One phenylalanine catches the eye on this target: a greasy ring in a loop, with three acidic residues just before it. The target is a DUF3846 domain-containing protein from Christensenella, and the binder is a nanobody. All structures and outcomes here come from a computational model; none has been observed in an experiment.

Target sequence: MGKINVLKIEPMKTPHMIEIEDSLESLQHEVGGYIEATYPFDDYVGIICNEEGKINGLPLNRAIYNEVGEMADIIAGDFLVVGLGDEDFISLNSEYAAKYSKLFQCPEQFIKIGGKISVIRNDAVAIPIPREMPMEENEPEL

Starting nanobody sequence: EVQLVESGGGVVQPGGSLRLSCVASRIPFRVSVMAWYRQTPGNQRDWLATIKYDDRKEYADSVKGRFTVSRDNAKNTVYLQMNSLRPEDTALYYCRDDSQKYWGQGTLVTVSS

The predicted pose of the binder on its target:
């Protein structure tokens, strides 16, 4: 019985780490249905999401951007970031947990204007830069 | 690195059968979506069949009823059983990991009349 630590990203929430069993049933439970595994990053990590999330009308959660900053995908519903072993999923190491927590830190809202989907990032979830902070302590992490 | 190795291609008479195999390594096979494609010279690769990690299957109309895709997760292997083969089934057959978008090298099937 192996347990792994993975990052969970929910619509309109900041990411958080969870511990799950390394099993198909646990992955399906966390995303609420049949899973889809995708690998949009160069790092040894994968995204586990609901295979039918868009079709079933789950809330749009986060956009995935390619290395030139173009939107490559939009993920619907809860999703996980997992570490990749040789032929299995493994816990995210501390470096990747921090990296992808920061990457997905700001929830996004998606609205349809004139047949196009636009993204509004919810800066209320990000820690704002206080205008009155001392200079050596006011560099926010983004 | 991911490797997909197809085998089982060869020469067969019309009406015959072949079973293709694809052995995958260094992928999370138990959550993979695997597929078979084929290609004739000068054409794009045509999708034939898809099999998901839980054995859900889809087929192109051109092969439905004649081809069967299956998988053995213990062996990291996907199969394509091809029955009632026709000369137009002559092609290079590819295995693909649709989850990671990796292609195999292909195995040649020739149906000679």
């Amino acid at each position: 019985m192996g347990k792994i630590n993975v990052l969970k990203i929910e619509p309109m929430k900041t990411p958080h780490m969870i511990e799950i069993e390394d099993s198909l049933e646990s992955l399906q439970h966390e995303v609420g249905g049949y899973i889809e595994a995708t690998y949009p990053f160069d790092d040894y990590v994968g995204i586990i999401c609901n295979e039918e999330g868009k079709i079933n009308g789950l809330p749009l959660n986060r956009a995935i951007y390619n290395e030139v900053g173009e939107m490559a995908d939009i993920i619907a519903g809860d999703f996980l970031v997992v570490g990749l072993g040789d032929e299995d999923f493994i816990s995210l190491n501390s470096e990747y947990a921090a990296k992808y927590s920061k990457l997905f830190q700001c929830p996004e809202q998606f609205i349809k204007i004139g047949g196009k989907i636009s993204v509004i990032r919810n800066d209320a979830v990000a820690i704002p830069i206080p205008r009155e902070m001392p200079m050596e302590e006011n560099e926010p992490e983004l | 690195e991911v490797q997909l190795v197809e085998s089982g291609g060869g020469v067969v008479q019309p009406g015959g059968s072949l079973r293709l195999s694809c052995v995958a390594s260094r992928i999370p096979f138990r959550v993979s979506v695997m597929a078979w494609y084929r290609q004739t010279p000068g054409n794009q690769r045509d999708w034939l069949a898809t099999i998901k990690y839980d054995d859900r299957k889809e087929y192109a109309d051109s092969v439905k009823g004649r081809f069967t895709v299956s998988r053995d997760n213990a062996k990291n292997t996907v199969y394509l059983q091809m029955n009632s083969l026709r000369p137009e089934d002559t092609a290079l057959y590819y295995c693909r990991d649709d989850s990671q978008k990796y292609w195999g090298q292909g195995t040649l099937v020739t149906v000679s009349s």

Residues are numbered sequentially along each chain as shown, not by an antibody scheme. The phenylalanine is the target's F89, and its acidic neighbours are D86, E87 and D88. In the starting model, the binder's CDR1 faces this loop: P28 and V31 rest against F89, R26 forms a salt bridge with D86, and R30 forms one with D22. CDR2 covers a second area, where Y53 meets the target's L24 and I35, while K52 and R56 pair with E51. CDR3 adds Q100, which lies against Y39.

Each variant below carries one substitution in the parent sequence, meaning the best design so far.

## Position 100: glutamine to arginine

I'd welcome your opinion on whether Q100→R pushes the predicted affinity of the binder up or down.

Prediction: Up, by a clear margin. R100 joins the parent sequence.

This CDR3 residue lies against the target's Y39 both before and after the substitution, so the contacts alone don't explain the gain. One possible reason is charge: arginine is positive, glutamine is neutral, and this face of the target is rich in acids.

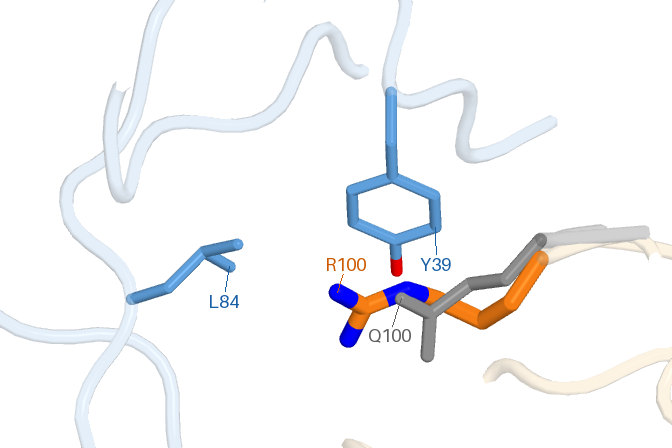
Close-up of Q100→R, with the old side chain in gray, the new one in orange, and the target's Y39 and L84 in blue. In every panel, a dashed line is a polar contact in that particular model; the discussion ignores those that don't recur across predictions.

## Position 98: aspartate to glutamate

Does D98→E make the modelled binder–target association less stable?

Prediction: No, stability is about the same. The parent sequence stays as it was.

D98 is also in CDR3, but it has no steady contact with the target, and neither does E98. The substitution keeps the negative charge and only lengthens the side chain. With nothing on the target close by to notice the difference, a flat result is unsurprising.

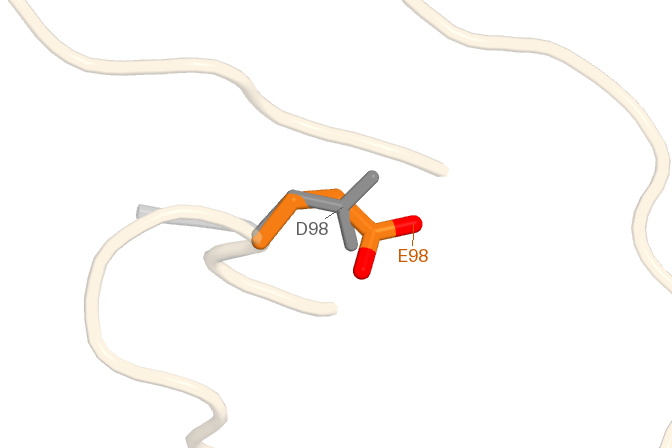
Close-up of D98→E, where no target residue is close enough to be drawn.

## Position 53: tyrosine to asparagine

Is Y53→N likely to be harmful to predicted binding?

Prediction: Yes, severely harmful. The parent sequence keeps its tyrosine.

In CDR2, Y53 does two jobs: its ring lies against the target's L24 and I35, and its side chain hydrogen-bonds to the backbone of I35. N53 keeps the hydrogen bond but loses the ring's contacts. Nearby, the binder's D54 settles against Y34, which does not make up the difference. The likely lesson is that a small polar side chain can't replace the aromatic surface.

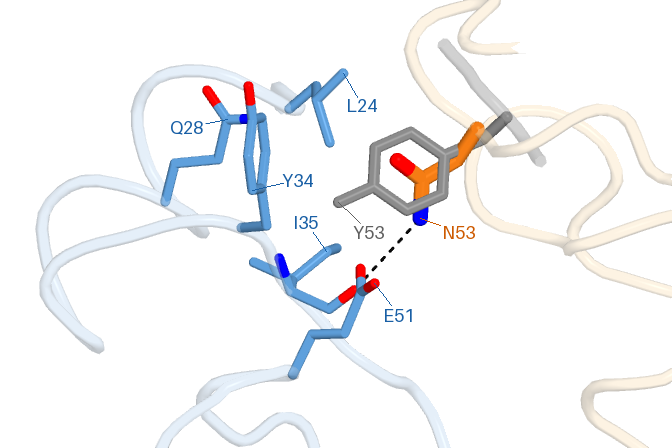
Close-up of Y53→N, with the target's L24, Q28, Y34, I35 and E51.

## Position 53: tyrosine to phenylalanine

Now the ring stays and only the hydroxyl goes. Does Y53→F push the predicted affinity up or down?

Prediction: Down, and by a lot. The parent sequence is unchanged.

The model finds no placement for this variant that it trusts, so there are no new contacts to interpret. What is certain is the chemistry removed: phenylalanine has no hydroxyl with which to make tyrosine's hydrogen bond to the I35 backbone. Taken with the asparagine variant, this suggests that the ring and the hydroxyl are both needed.

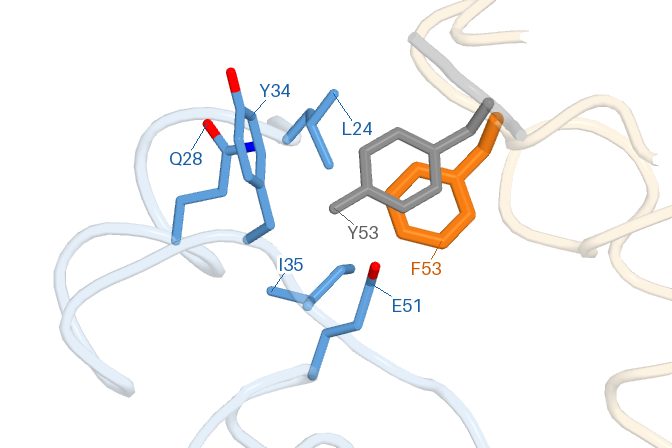
Close-up of Y53→F, with the target's L24, Q28, Y34, I35 and E51.

## Position 54: aspartate to tryptophan

Does D54→W make the modelled association less stable?

Prediction: Yes, much less stable. D54 remains in the parent sequence.

D54 sits beside Y53 in CDR2 and only grazes the target's Y34, so its contacts give little warning of such a large loss. With W54, the model no longer settles on a reliable arrangement. The substitution removes a negative charge and adds a bulky aromatic ring; losing the charge may matter, but this variant can't separate the two effects.

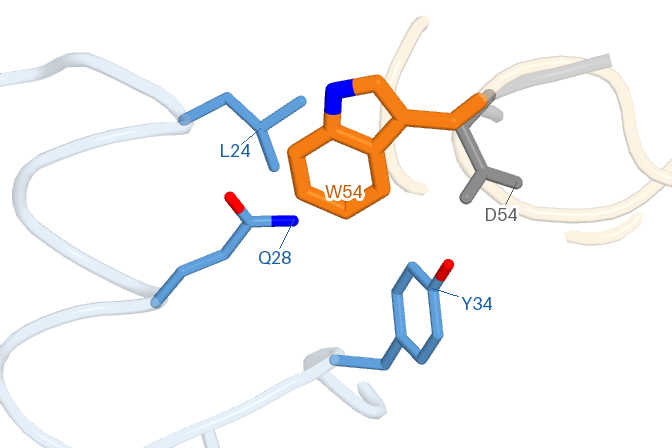
Close-up of D54→W, with the variant laid onto the earlier design's pose and the target's L24, Q28 and Y34 drawn.

## Position 56: arginine to lysine

Is R56→K, which swaps one positive residue for another, likely to be harmful to predicted binding?

Prediction: Yes, strongly harmful. The parent sequence keeps R56.

In CDR2, R56 lies against the target's Y34 and forms a salt bridge with E51. Lysine could in principle offer the same charge, yet the model gives no dependable pose for K56. Charge alone therefore seems insufficient; arginine's larger, flatter end group may be what lets it serve both partners.

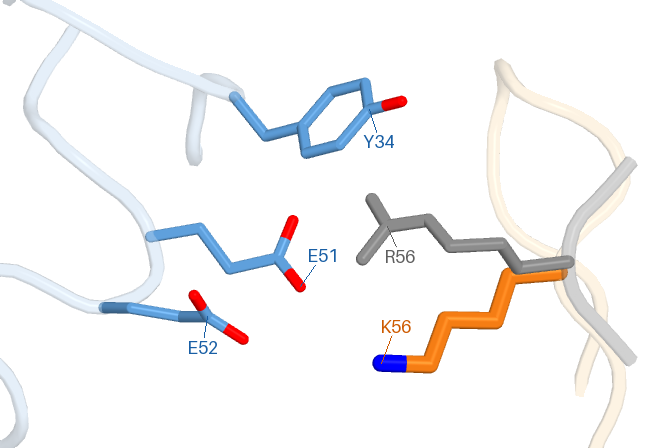
Close-up of R56→K, with the target's Y34, E51 and E52.

## Position 30: arginine to histidine

What is your guess for R30→H: does the predicted affinity go up or down?

Prediction: Down, steeply. The parent sequence is retained.

R30, in CDR1, forms a salt bridge with the target's D22. H30 makes only glancing contact with D22, E87 and D88. Histidine is shorter than arginine and mostly uncharged at neutral pH, so it is probably a poor partner for this cluster of acids.

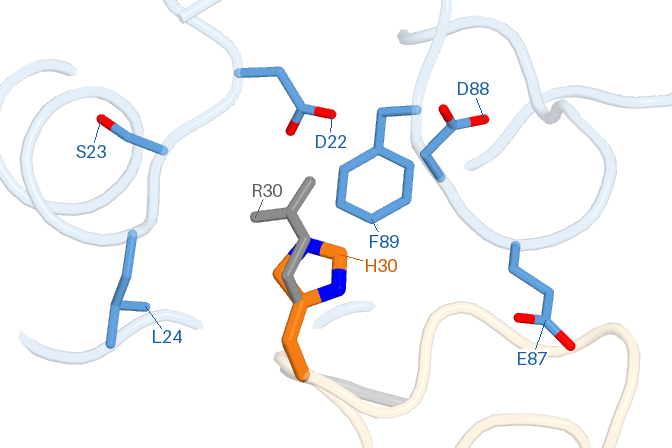
Close-up of R30→H, with the target's D22, S23, L24, E87, D88 and F89.

## Position 99: serine to asparagine

Does S99→N make the modelled association less stable?

Prediction: No, it becomes clearly more stable. N99 joins R100 in the parent sequence.

S99, in CDR3, merely brushes the target's A37 and Y39. The side chain of N99 hydrogen-bonds to the backbone of A37 and also lies against Y39. Asparagine is a little longer than serine and still polar, which probably lets it turn a loose contact into a specific one.

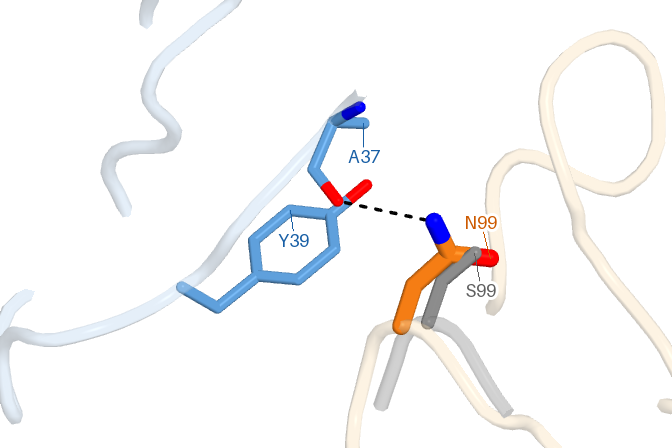
Close-up of S99→N, with the target's A37 and Y39.

## Position 53: tyrosine to glutamate

Is Y53→E likely to be harmful to predicted binding?

Prediction: Yes, very harmful. Y53 stays in the parent sequence.

E53 still reaches the target's L24 and I35, but the hydrogen bond to the I35 backbone is gone, and its negative charge now sits close to the target's E51. Elsewhere, the binder's R30 gains a salt bridge with D88 and D54 lies against Y34, without rescuing the design. Repulsion between like charges is a plausible part of the cost.

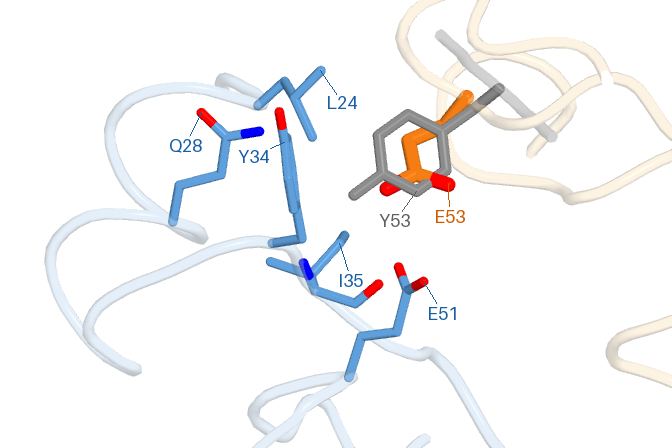
Close-up of Y53→E, with the target's L24, Q28, Y34, I35 and E51.

## Position 28: proline to arginine

Beside so many acids, does P28→R push the predicted affinity up or down?

Prediction: Down, plainly though not drastically. P28 stays.

P28, in CDR1, rests against the target's F89. R28 touches more of the target: L84, E87, D88 and F89, plus a side-chain hydrogen bond to the backbone of G85. On contacts alone this looks like an improvement, so they do not explain the result. It is a useful warning that a longer contact list need not mean a better predicted binder.

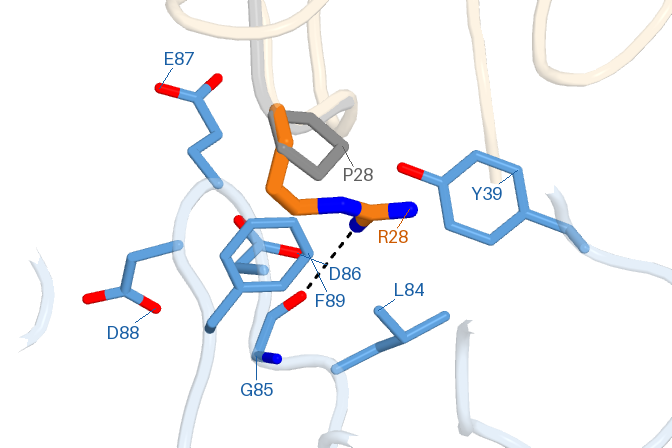
Close-up of P28→R, with the target's Y39, L84, G85, D86, E87, D88 and F89.

## Position 54: aspartate to glycine

Does D54→G make the modelled association less stable?

Prediction: Yes, far less stable. The parent sequence keeps D54.

G54 has no side chain and only skims the target's L24. The losses extend further: the binder's R26 gives up its salt bridge with D86 and its backbone hydrogen bond to E87, and Y53 loses its hydrogen bond to the I35 backbone. R30 gains a salt bridge with D88. As with tryptophan, the acid's charge is gone, and that may be the shared problem.

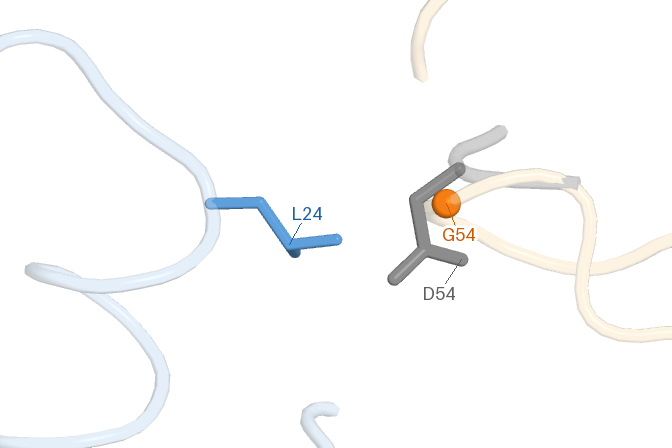
Close-up of D54→G, with the old binder laid onto the new pose and the target's L24 drawn.

## Position 53: tyrosine to aspartate

Is Y53→D likely to be harmful to predicted binding?

Prediction: Yes, severely. The parent sequence is unchanged.

No trustworthy pose emerges for D53, so its contacts can't be read. Aspartate is short, negative and without a ring, so it probably can't cover L24 and I35 on the target as tyrosine does.

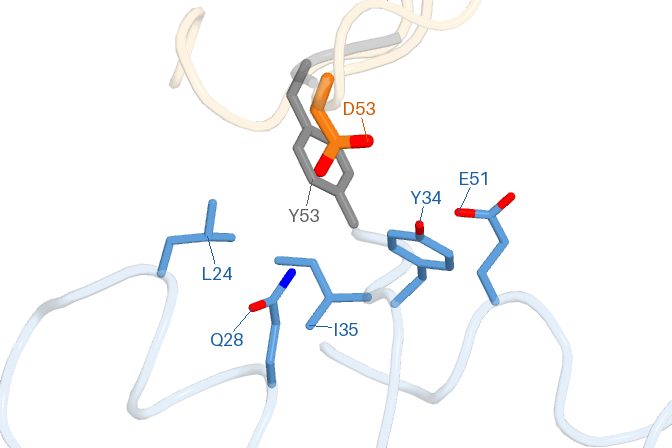
Close-up of Y53→D, with the variant laid onto the earlier design's pose and the target's L24, Q28, Y34, I35 and E51 drawn.

## Position 28: proline to glycine

Which way does P28→G push the predicted affinity, up or down?

Prediction: Neither direction, it seems. P28 stays in the parent sequence.

G28 makes only light contact with the target's Y39 and F89. Around it, the binder's R26 exchanges its salt bridge with D86 for one with E87, lying against that residue while losing its backbone hydrogen bond to it. I27 moves against L84, and N76 loses its hydrogen bond to E87. These gains and losses may roughly cancel.

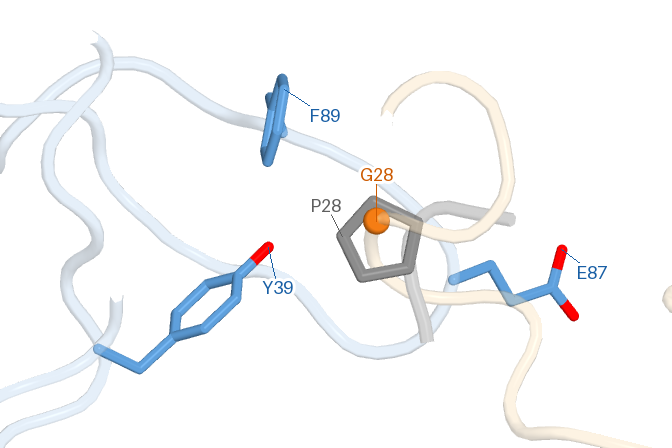
Close-up of P28→G, with the target's Y39, E87 and F89.

## Position 54: aspartate to serine

Does D54→S, a small and polar replacement, make the modelled association less stable?

Prediction: Yes, markedly less stable. D54 is kept.

S54 actually lies more firmly against the target's Y34 than D54 did. The binder's R56 gains a salt bridge with E52 but no longer rests on Y34. These contacts don't account for so large a drop. Tryptophan, glycine and serine differ widely in size but all lack aspartate's negative charge, so that remains the simplest suspect.

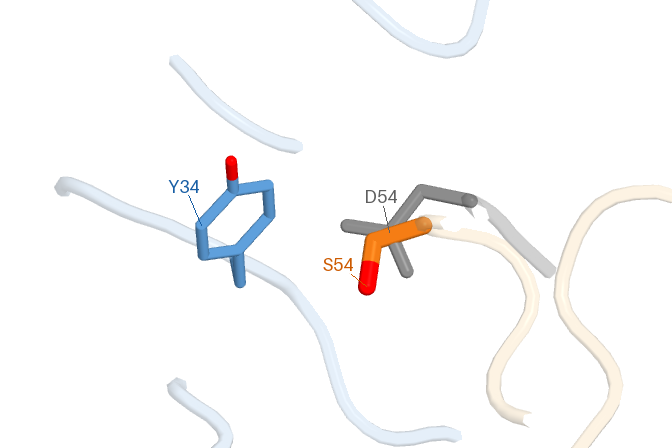
Close-up of D54→S, with the target's Y34.

## Position 28: proline to isoleucine

Is P28→I likely to be harmful to predicted binding?

Prediction: No, clearly beneficial. I28 enters the parent sequence alongside N99 and R100.

Where P28 rested against the target's F89 alone, I28 lies against E87, D88 and F89. Isoleucine is larger than proline and just as uncharged, and its greasy surface probably suits the phenylalanine.

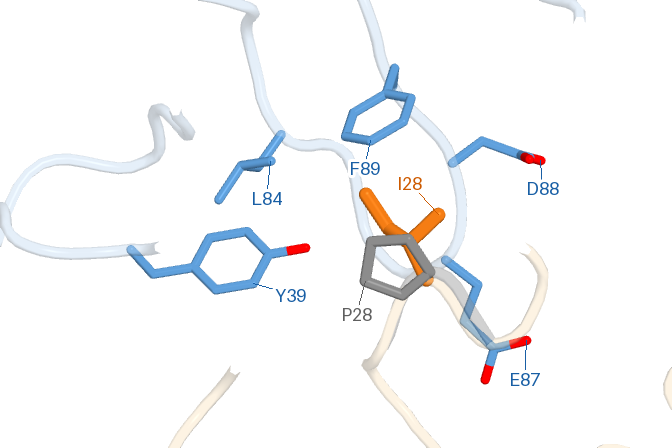
Close-up of P28→I, with the target's Y39, L84, E87, D88 and F89.

## The design that results

The overall best is the last parent sequence, P28→I/S99→N/Q100→R, predicted to bind far better than the starting design.

Final nanobody sequence: EVQLVESGGGVVQPGGSLRLSCVASRIIFRVSVMAWYRQTPGNQRDWLATIKYDDRKEYADSVKGRFTVSRDNAKNTVYLQMNSLRPEDTALYYCRDDNRKYWGQGTLVTVSS

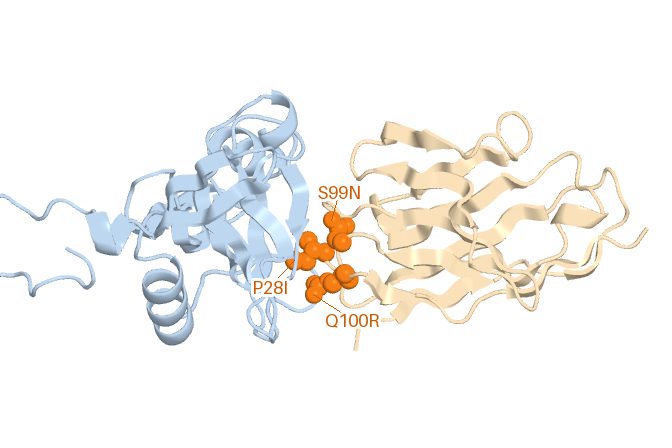
The whole final complex, with the target in pale blue, the binder in pale orange, and the side chains that differ from the start as orange spheres.

## What this target wants from a binder

The predictions favor a tyrosine at position 53 above all. Asparagine, phenylalanine, glutamate and aspartate each fall far short, which suggests that the site wants both an aromatic ring over L24 and I35 and a hydroxyl for the I35 backbone.

Arginine is favored at 56, near Y34 and E51, and at 30, near D22 and D88. Only one replacement was tried at each, but lysine at 56 and histidine at 30 were both costly. Aspartate is favored at 54, for reasons its contacts don't reveal; the safest course is to leave it alone.

Near F89, position 28 favors a greasy isoleucine. Glycine is no better or worse than proline there, and arginine is worse despite its extra contacts. In CDR3, asparagine at 99 can engage the A37 backbone and Y39, and arginine at 100 helps for less obvious reasons. Position 98 tolerates glutamate.

R26, V31, K52 and N76 also touch the target in the final model, but they were never varied, so their importance remains untested. What the predictions advise against is placing a negative charge at 53 near E51, trimming the arginines that face acids, or judging a substitution by its number of contacts alone.